The phosphocarrier protein HPr, from a bacterium of the Terrabacteria group, confronts a binder with two kinds of chemistry side by side. Its strands expose methionine, isoleucine and leucine among polar and charged residues, and an adjoining loop carries a run of carboxylates. A nanobody covering this site must accommodate both nonpolar surface and charges that are costly to remove from water.

Target sequence: MYTEKIVIKNKTGLHARPASELVELSSKFQSEIILMVEDDDEVNAKSIISVLSGGIMPDTEVLLQVEGTDEKEAGAALSEFLHNLPD

Starting nanobody: EVQVVESGGGLVQPGGSLRLSCAASGFTSRERYLRMAWYRQAPGNQHERVAIITPLDRIDYPDSVKGRFTISRDNAKNTGYLQMNSLKSEDTAVYYCARPRRGRRGLDDFAYWGQGTQVTVSS

Predicted structure:
């Protein structure tokens, strides 16, 4: 399983266009892609409803968890995206 | 099947130290990252949480042990630890490791407990 702690640094967090782009990217991979936030909350990165409901604001720390046959490729792509979120 | 086993308890003099271990099995890879806690119970008292660690490694202690106890874990080994320093007679209790059922988010909502390990601090 690929895991990485990432701080969300863009001005809007994972809302609107960044949220839809995350879902679109995540959906290209076979692996399960979860953003874990505080208090054992899990955000499914392939579900726009889950991402928007997750309330991931600027400066939120998330635990990226990627598990599947393509987890290395997916983990690298999601890490790159999350570190370079647009404003 | 989920199992949780505490170890490392014993008899120690006041001011001494002990390190407790919590070995867990039967959890999935992702479940290893869920929160975990240490509780203690002395005779005649209610359970008291003495440490908690979250998936993002945020940690909380009650004032009674803050600065003396340190929770840590190794998620790859599915093992938790409690370092207890500057032990006092008031710390005498049975110590329990607690793990959550996935999807249960209450701060004290733990489903899996070990049988406990006795810690005795005596002069």
């Amino acid at each position: 399983m690929y895991t990485e702690k990432i701080v969300i640094k863009n001005k809007t967090g994972l809302h609107a266009r960044p949220a839809s782009e995350l879902v679109e990217l995540s959906s290209k991979f076979q692996s399960e892609i979860i953003l874990m936030v505080e208090d054992d909350d899990e955000v499914n990165a392939k579900s726009i409803i889950s991402v928007l409901s997750g309330g991931i604001m600027p400066d939120t720390e998330v635990l990226l968890q990627v598990e599947g046959t393509d987890e290395k490729e997916a983990g690298a792509a999601l890490s790159e995206f999350l570190h370079n979120l647009p404003d | 099947e989920v199992q949780v086993v505490e170890s490392g308890g014993g008899l120690v003099q006041p001011g001494g130290s002990l390190r407790l271990s919590c070995a867990a099995s039967g959890f999935t890879s992702r479940e290893r990252y869920l929160r975990m806690a240490w509780y203690r119970q002395a005779p005649g008292n209610q359970h008291e949480r003495v440490a908690i660690i979250t998936p993002l490694d945020r940690i909380d202690y009650p004032d009674s042990v803050k600065g003396r106890f340190t929770i840590s874990r190794d998620n790859a080994k599915n093992t938790g630890y409690l370092q207890m320093n500057s032990l006092k007679s008031e710390d005498t209790a049975v110590y329990y490791c607690a793990r959550p059922r996935r999807g249960r988010r209450g701060l004290d909502d733990f489903a899996y407990w070990g049988q406990g390990t006795q810690v005795t601090v005596s002069s």

All structures, and every gain, loss or lack of change described here, are computed rather than measured. Numbering runs sequentially along each chain and follows no antibody scheme. Mutations are always in the binder, and target residues are marked as such.

The first candidate, R30F in CDR1, is predicted to be beneficial. The arginine forms a salt bridge with target E32 and lies against target I34 and Q65. Phenylalanine gives up the bridge but touches all three residues, and also reaches target M1 and E67. Broad coverage by a ring appears to be worth more here than the ion pair, and R30F is carried forward.

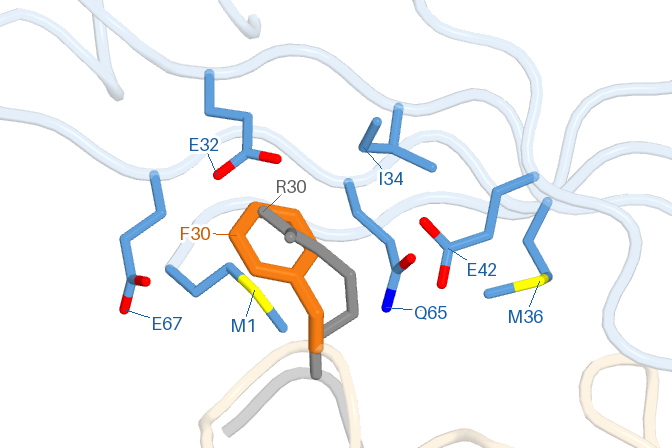
R30F, with the old side chain in gray, the new one in orange and target residues, including M1, E32, I34, Q65 and E67, in blue. Only one of the repeated predictions is pictured each time, with dashes for its possible hydrogen bonds; the description keeps to bonds found in a majority of the models.

R35K in CDR1 is predicted to be neutral. Either side chain rests against target D40 and forms a salt bridge with it, and the backbone hydrogen bond to that residue persists. The two cations seem interchangeable here, and the mutation is not adopted.

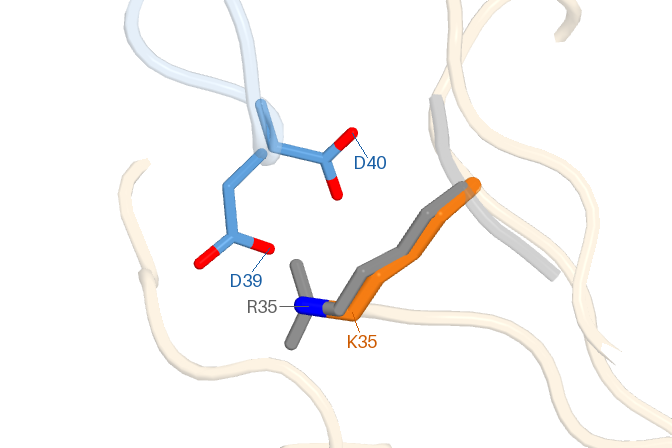
R35K beside target D39 and D40.

With L34H+R35K+P100N, predicted affinity rises. Where leucine touches only target D40, H34 adds contact with target M36 and a hydrogen bond to target E42. K35 shifts its salt bridge to target D39 while keeping the backbone bond to D40. In CDR3, N100 hydrogen-bonds to target D40, which proline only grazes. More polar partners for the acidic stretch plausibly explain the gain, though no single mutation can be credited. All three enter the best design so far.

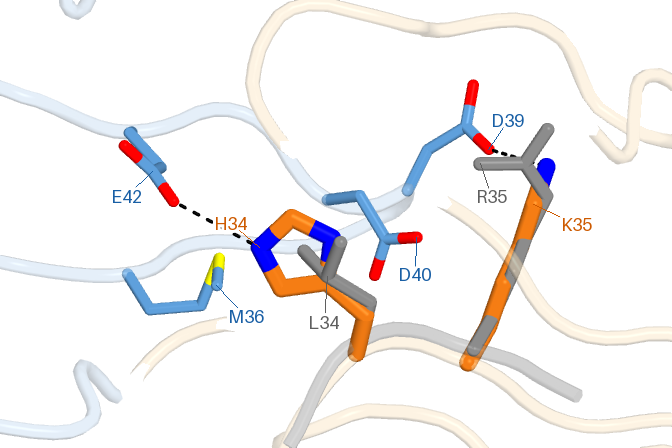
L34H and R35K with target M36, D39, D40 and E42.

I59T+R101K leaves predicted affinity about the same and is not kept. Neither position 59 in CDR2 nor position 101 in CDR3 holds a stable contact with the target, before or after mutation.

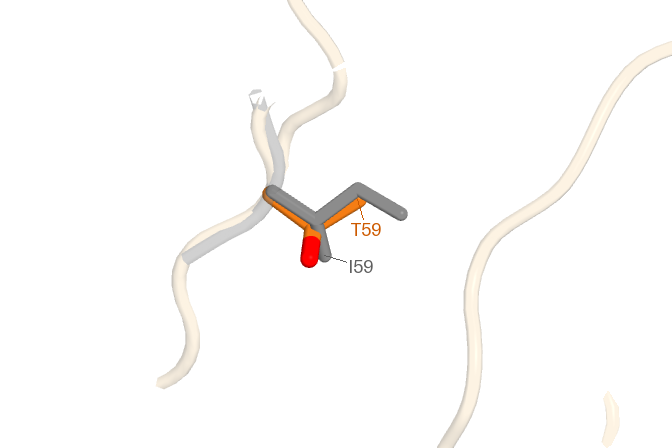
I59T, with no target residue near enough to draw.

N100R+R102Y+R105N is predicted to be strongly deleterious. R100 replaces a hydrogen bond to target D40 with a salt bridge. However, the bridges from R102 to target E32 and E42 and from R105 to target D41 disappear, and neither replacement engages the target. One new ion pair apparently cannot compensate for those lost along CDR3.

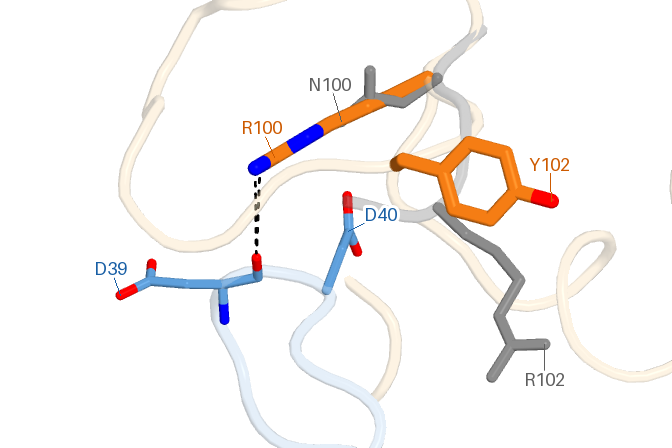
R102Y and N100R near target D39 and D40, with the old binder laid onto the new pose.

R101K alone is neutral by the score and is set aside. Lysine, like arginine, finds no lasting partner here, and the loss of contact between binder Y33 and target M1 carries no evident cost.

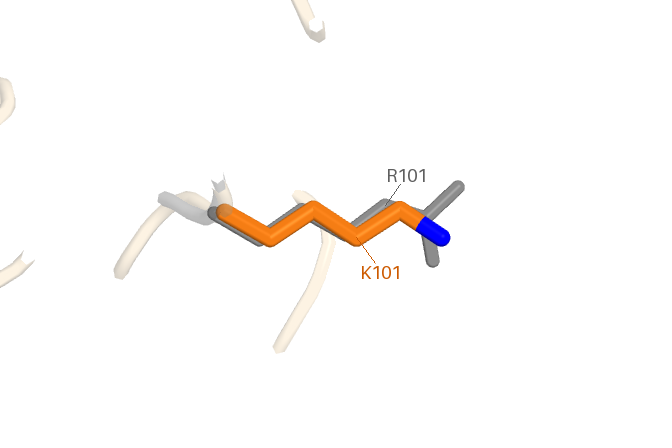
R101K, with no target residue within drawing range.

For S29K+I59T, predicted affinity is essentially unchanged, so neither mutation is retained. S29 in CDR1 touches target M1 and hydrogen-bonds to target E67, while lysine contacts both and forms a salt bridge with the glutamate. T59 remains disengaged, and binder R58 loses contact with target E38. The new ion pair may be worth little more than the bond it replaces.

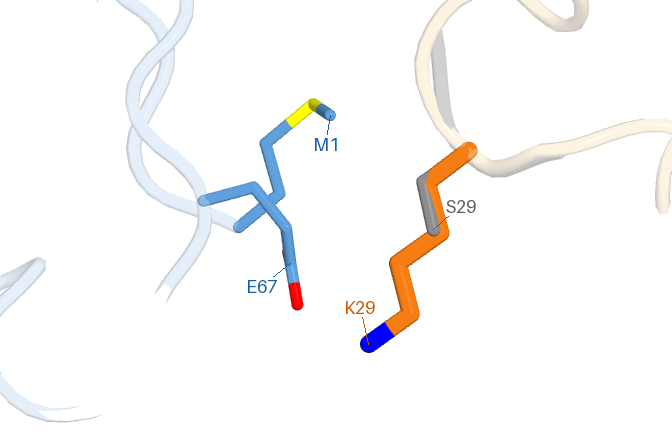
S29K beside target M1 and E67.

Y33F+P55N is inferior by the score. F33 preserves the tyrosine's contacts with target M1, T3 and L63. In CDR2, N55 still meets target M36 and D40 and adds a hydrogen bond to the backbone of target V37. Elsewhere, binder S29, F30 and L56 lose their packing against target M1, E67 and K5, respectively. This suggests a poorer overall fit, which either mutation could cause.

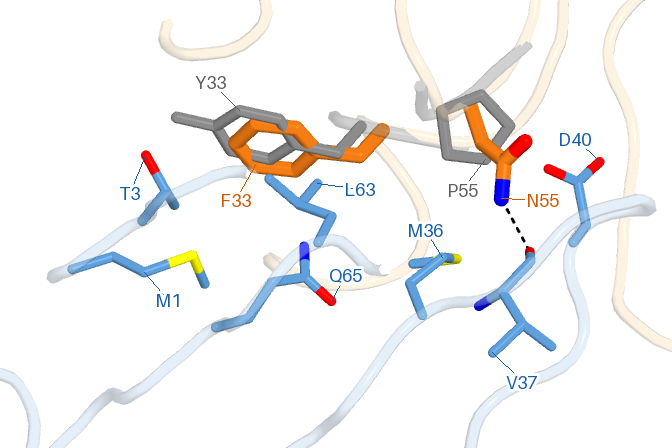
P55N and Y33F with target M1, T3, M36, V37, D40 and L63.

With S29L, predicted affinity falls sharply. Leucine cannot reproduce the serine's hydrogen bond to target E67, and a nonpolar group may be unwelcome beside that carboxylate. The complex cannot be modelled reliably, however, so no new contacts are available to test this explanation.

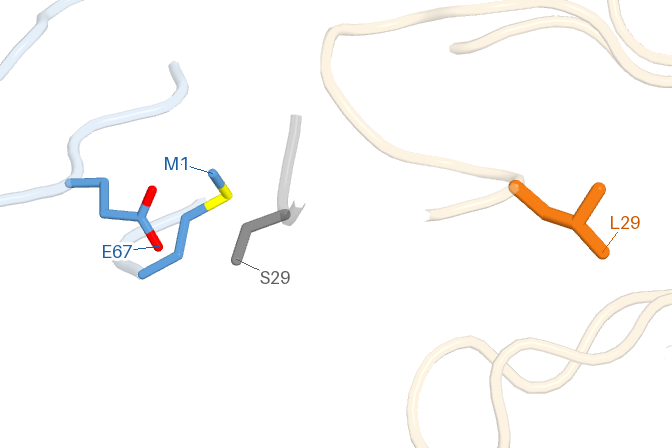
S29L near target M1 and E67, with the variant laid onto the earlier design's pose.

K35Y is far inferior by the score. Tyrosine lies against target D39 and bonds to its backbone, but forfeits the lysine's salt bridge to D39 and backbone bond to D40. Neighbouring binder H34 also loses target M36, D40 and E42. New contacts from binder T54 and P55 to target D39 seem a poor exchange for a cation at this loop.

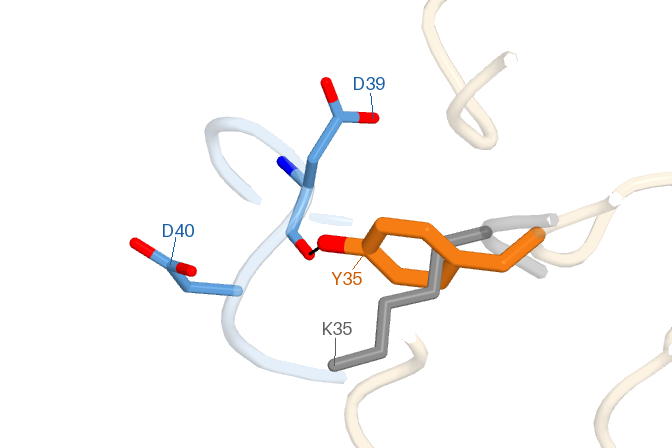
K35Y beside target D39 and D40.

R102P lowers predicted affinity. Proline still touches target E42 but cannot form the arginine's salt bridges to target E32 and E42, and binder R105 no longer packs against target D41. Although binder H34 gains contacts, the missing charge, perhaps together with a constrained CDR3 backbone, appears to dominate.

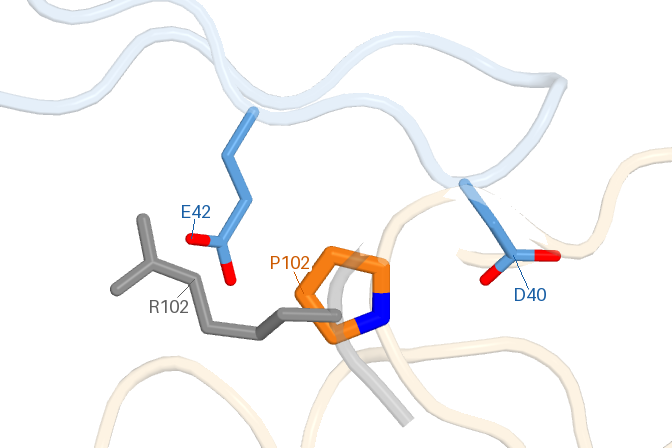
R102P near target D40 and E42, with the old binder laid onto the new pose.

L56F in CDR2 is predicted to be deleterious. Leucine sits against target K5, E61, V62 and L63. Phenylalanine keeps these, reaches target M36 and D39, and adds backbone hydrogen bonds. Meanwhile, binder Y33 loses target L63, and binder H34 loses target M36 and D40. The larger ring may gain its contacts at the expense of CDR1.

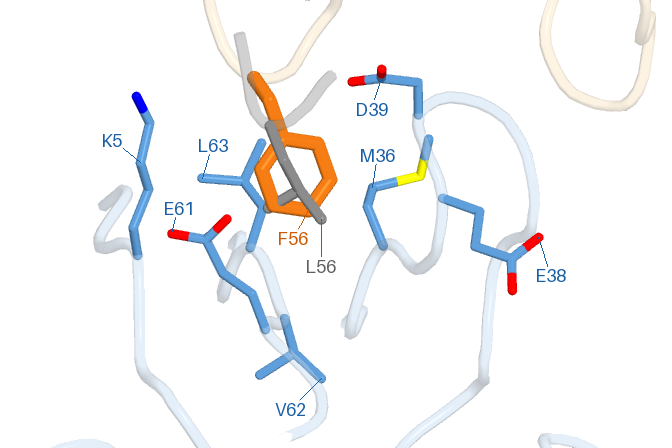
L56F among target K5, M36, D39, E61, V62 and L63.

With R102N+R104N+G106L in CDR3, predicted affinity falls. N102 lacks the arginine's salt bridges to target E32 and E42, and L106 loses the glycine's backbone hydrogen bond to target D39. Position 104 only brushes the acidic loop with either side chain. The lost polar contacts are the likely cause, though their shares cannot be separated.

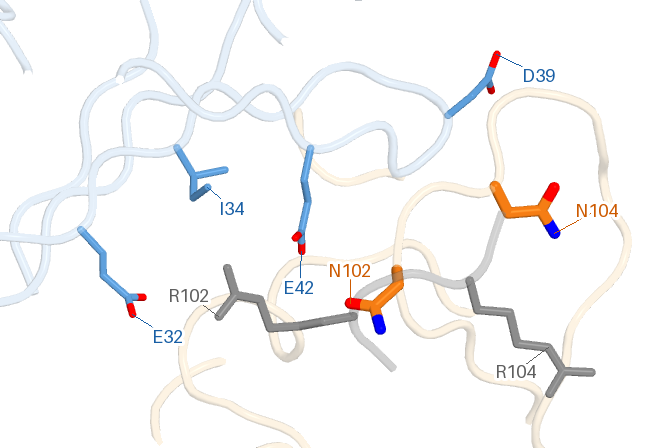
R102N and R104N with target E32, I34, D39 and E42.

The candidate S29N+N100R scores below the best design so far. N29 keeps the serine's contact with target M1 and hydrogen bond to target E67, and R100 trades a hydrogen bond to target D40 for packing and a salt bridge. These contacts do not explain the decline.

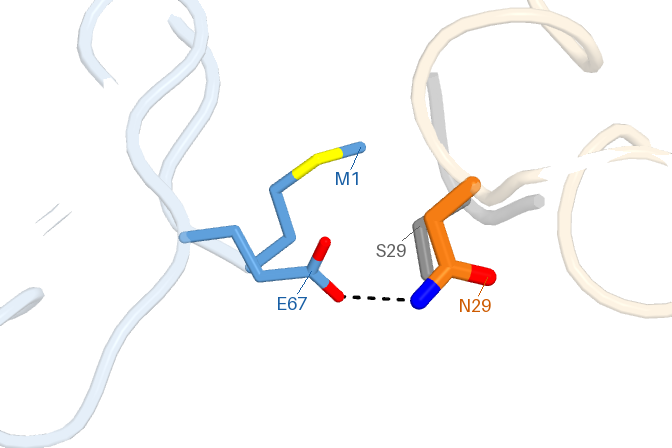
S29N beside target M1 and E67.

K35R+L56F+D57G is predicted to be deleterious. R35 bonds only to the backbone of target D39, losing the lysine's salt bridge and its hold on target D40. Glycine removes the bridge from D57 to target K5. As with L56F alone, binder Y33 and H34 shed contacts, which suggests that the ring again disturbs CDR1.

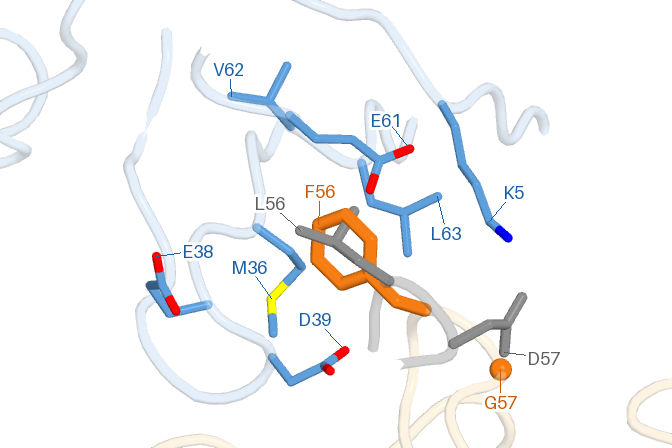
L56F and D57G among target K5, M36, D39, E61, V62 and L63.

P55L is predicted to be neutral and is not kept. Proline touches target M36 and D40, whereas leucine meets target M36, V37 and L63. Backbone hydrogen bonds appear from binder F30 to target Q65 and from binder L56 to target E38, but binder H34 loses its bond to target E42. Gains and losses seem to cancel.

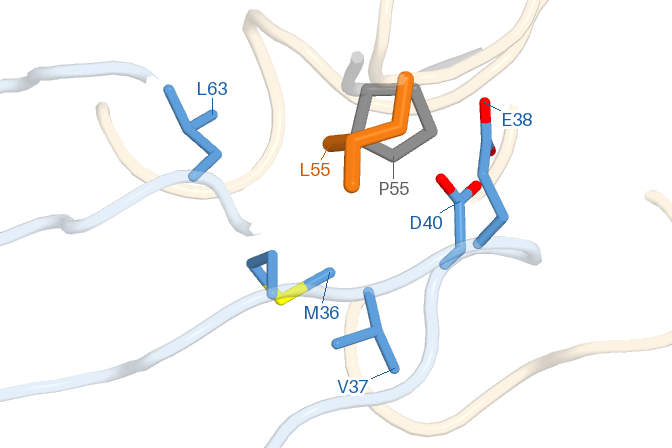
P55L with target M36, V37, E38, D40 and L63.

S29K+H34Y is superior by the score, and both mutations are carried forward. K29 gives up the serine's contact with target M1 and turns its hydrogen bond to target E67 into a salt bridge. Y34 retains the histidine's contacts with target M36 and D40 and its hydrogen bond to target E42, and now also rests against that glutamate. Since S29K is neutral alongside I59T, the larger ring may be the main contributor, but H34Y is not tested alone.

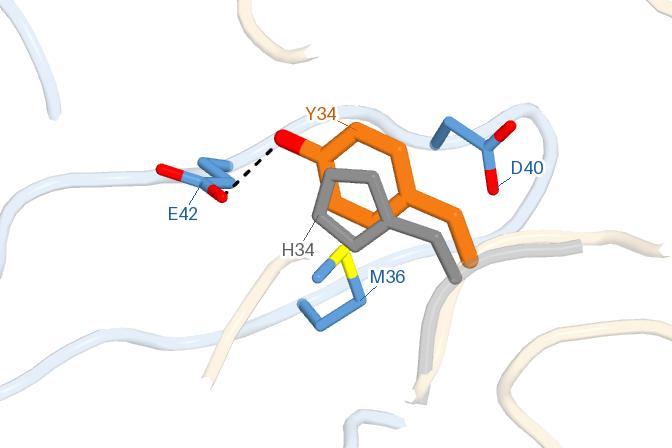
H34Y with target M36, D40 and E42.

On this new background, R101K leaves predicted affinity level and is not adopted. Once again, neither side chain engages the target steadily.

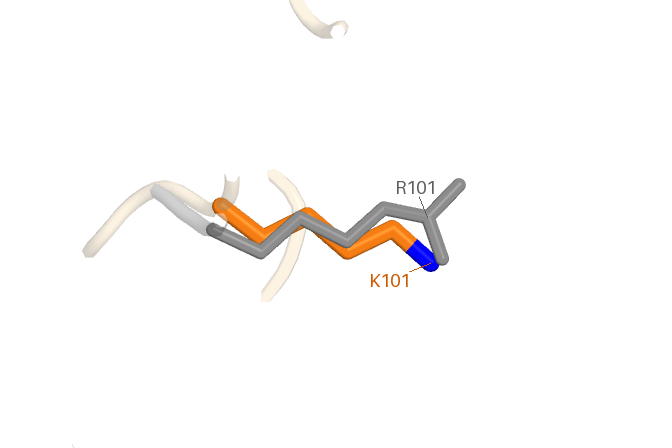
R101K, with no target residue close enough to show.

F30L+R102L+G106R causes a large fall in predicted affinity. L30 keeps target M1 and Q65 but loses the ring's contacts with target E32, I34 and E67. L102 abandons the salt bridge to target E42, R106 lacks the glycine's backbone bond to target D39, and binder R105 loses its bridge to target D41. Simultaneous losses in CDR1 and CDR3 probably account for the size of the drop.

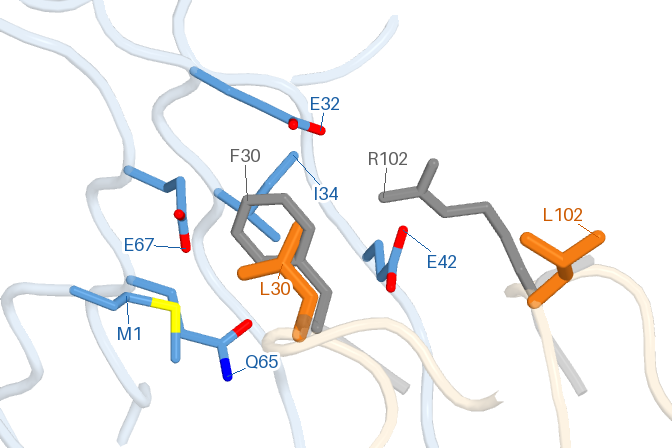
F30L and R102L with target M1, E32, I34, E42, Q65 and E67.

The best design overall carries S29K+R30F+L34Y+R35K+P100N. It is far superior to the starting nanobody by the score, and its interface is modelled with confidence.

Final sequence: EVQVVESGGGLVQPGGSLRLSCAASGFTKFERYYKMAWYRQAPGNQHERVAIITPLDRIDYPDSVKGRFTISRDNAKNTGYLQMNSLKSEDTAVYYCARNRRGRRGLDDFAYWGQGTQVTVSS

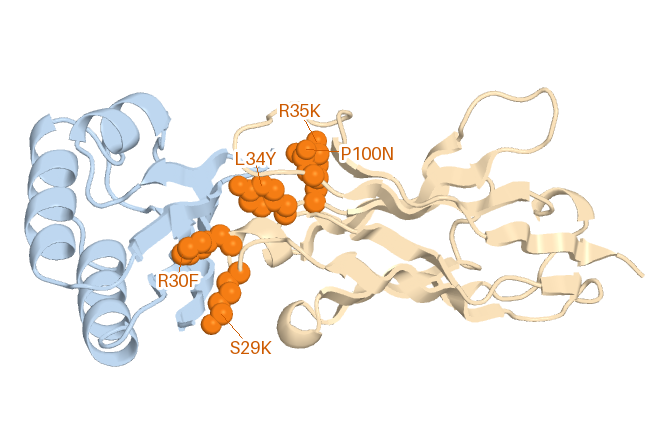
The final complex, with the target in pale blue, the binder in pale orange and side chains that differ from the start as orange spheres.

On the strands of this target, the predictions favor nonpolar side chains of suitable size: an aromatic ring at binder position 30 spanning target M1, I34 and Q65, tyrosine at 33 over target M1, T3 and L63, and leucine at 56 against target V62 and L63. At position 34 they favor a ring that both covers target M36 and hydrogen-bonds to target E42. Position 29 suits serine or lysine as a partner for target E67.

Along the acidic stretch, the predictions favor a cation at binder position 35 for target D39 or D40, and arginines at 102 and 105 for target E42 and D41. In the preferred design, N100 and the backbone of G106 add hydrogen bonds to this loop, and D57 pairs with target K5, although positions 57, 100, 105 and 106 are varied only in combination. I59T, R101K and P55L make little predicted difference. The predictions argue against leucine at 29, tyrosine at 35, phenylalanine at 56 and any loss of the arginine at 102. Added positive charge or extra contacts at one position are not enough in themselves, especially when established contacts elsewhere are lost.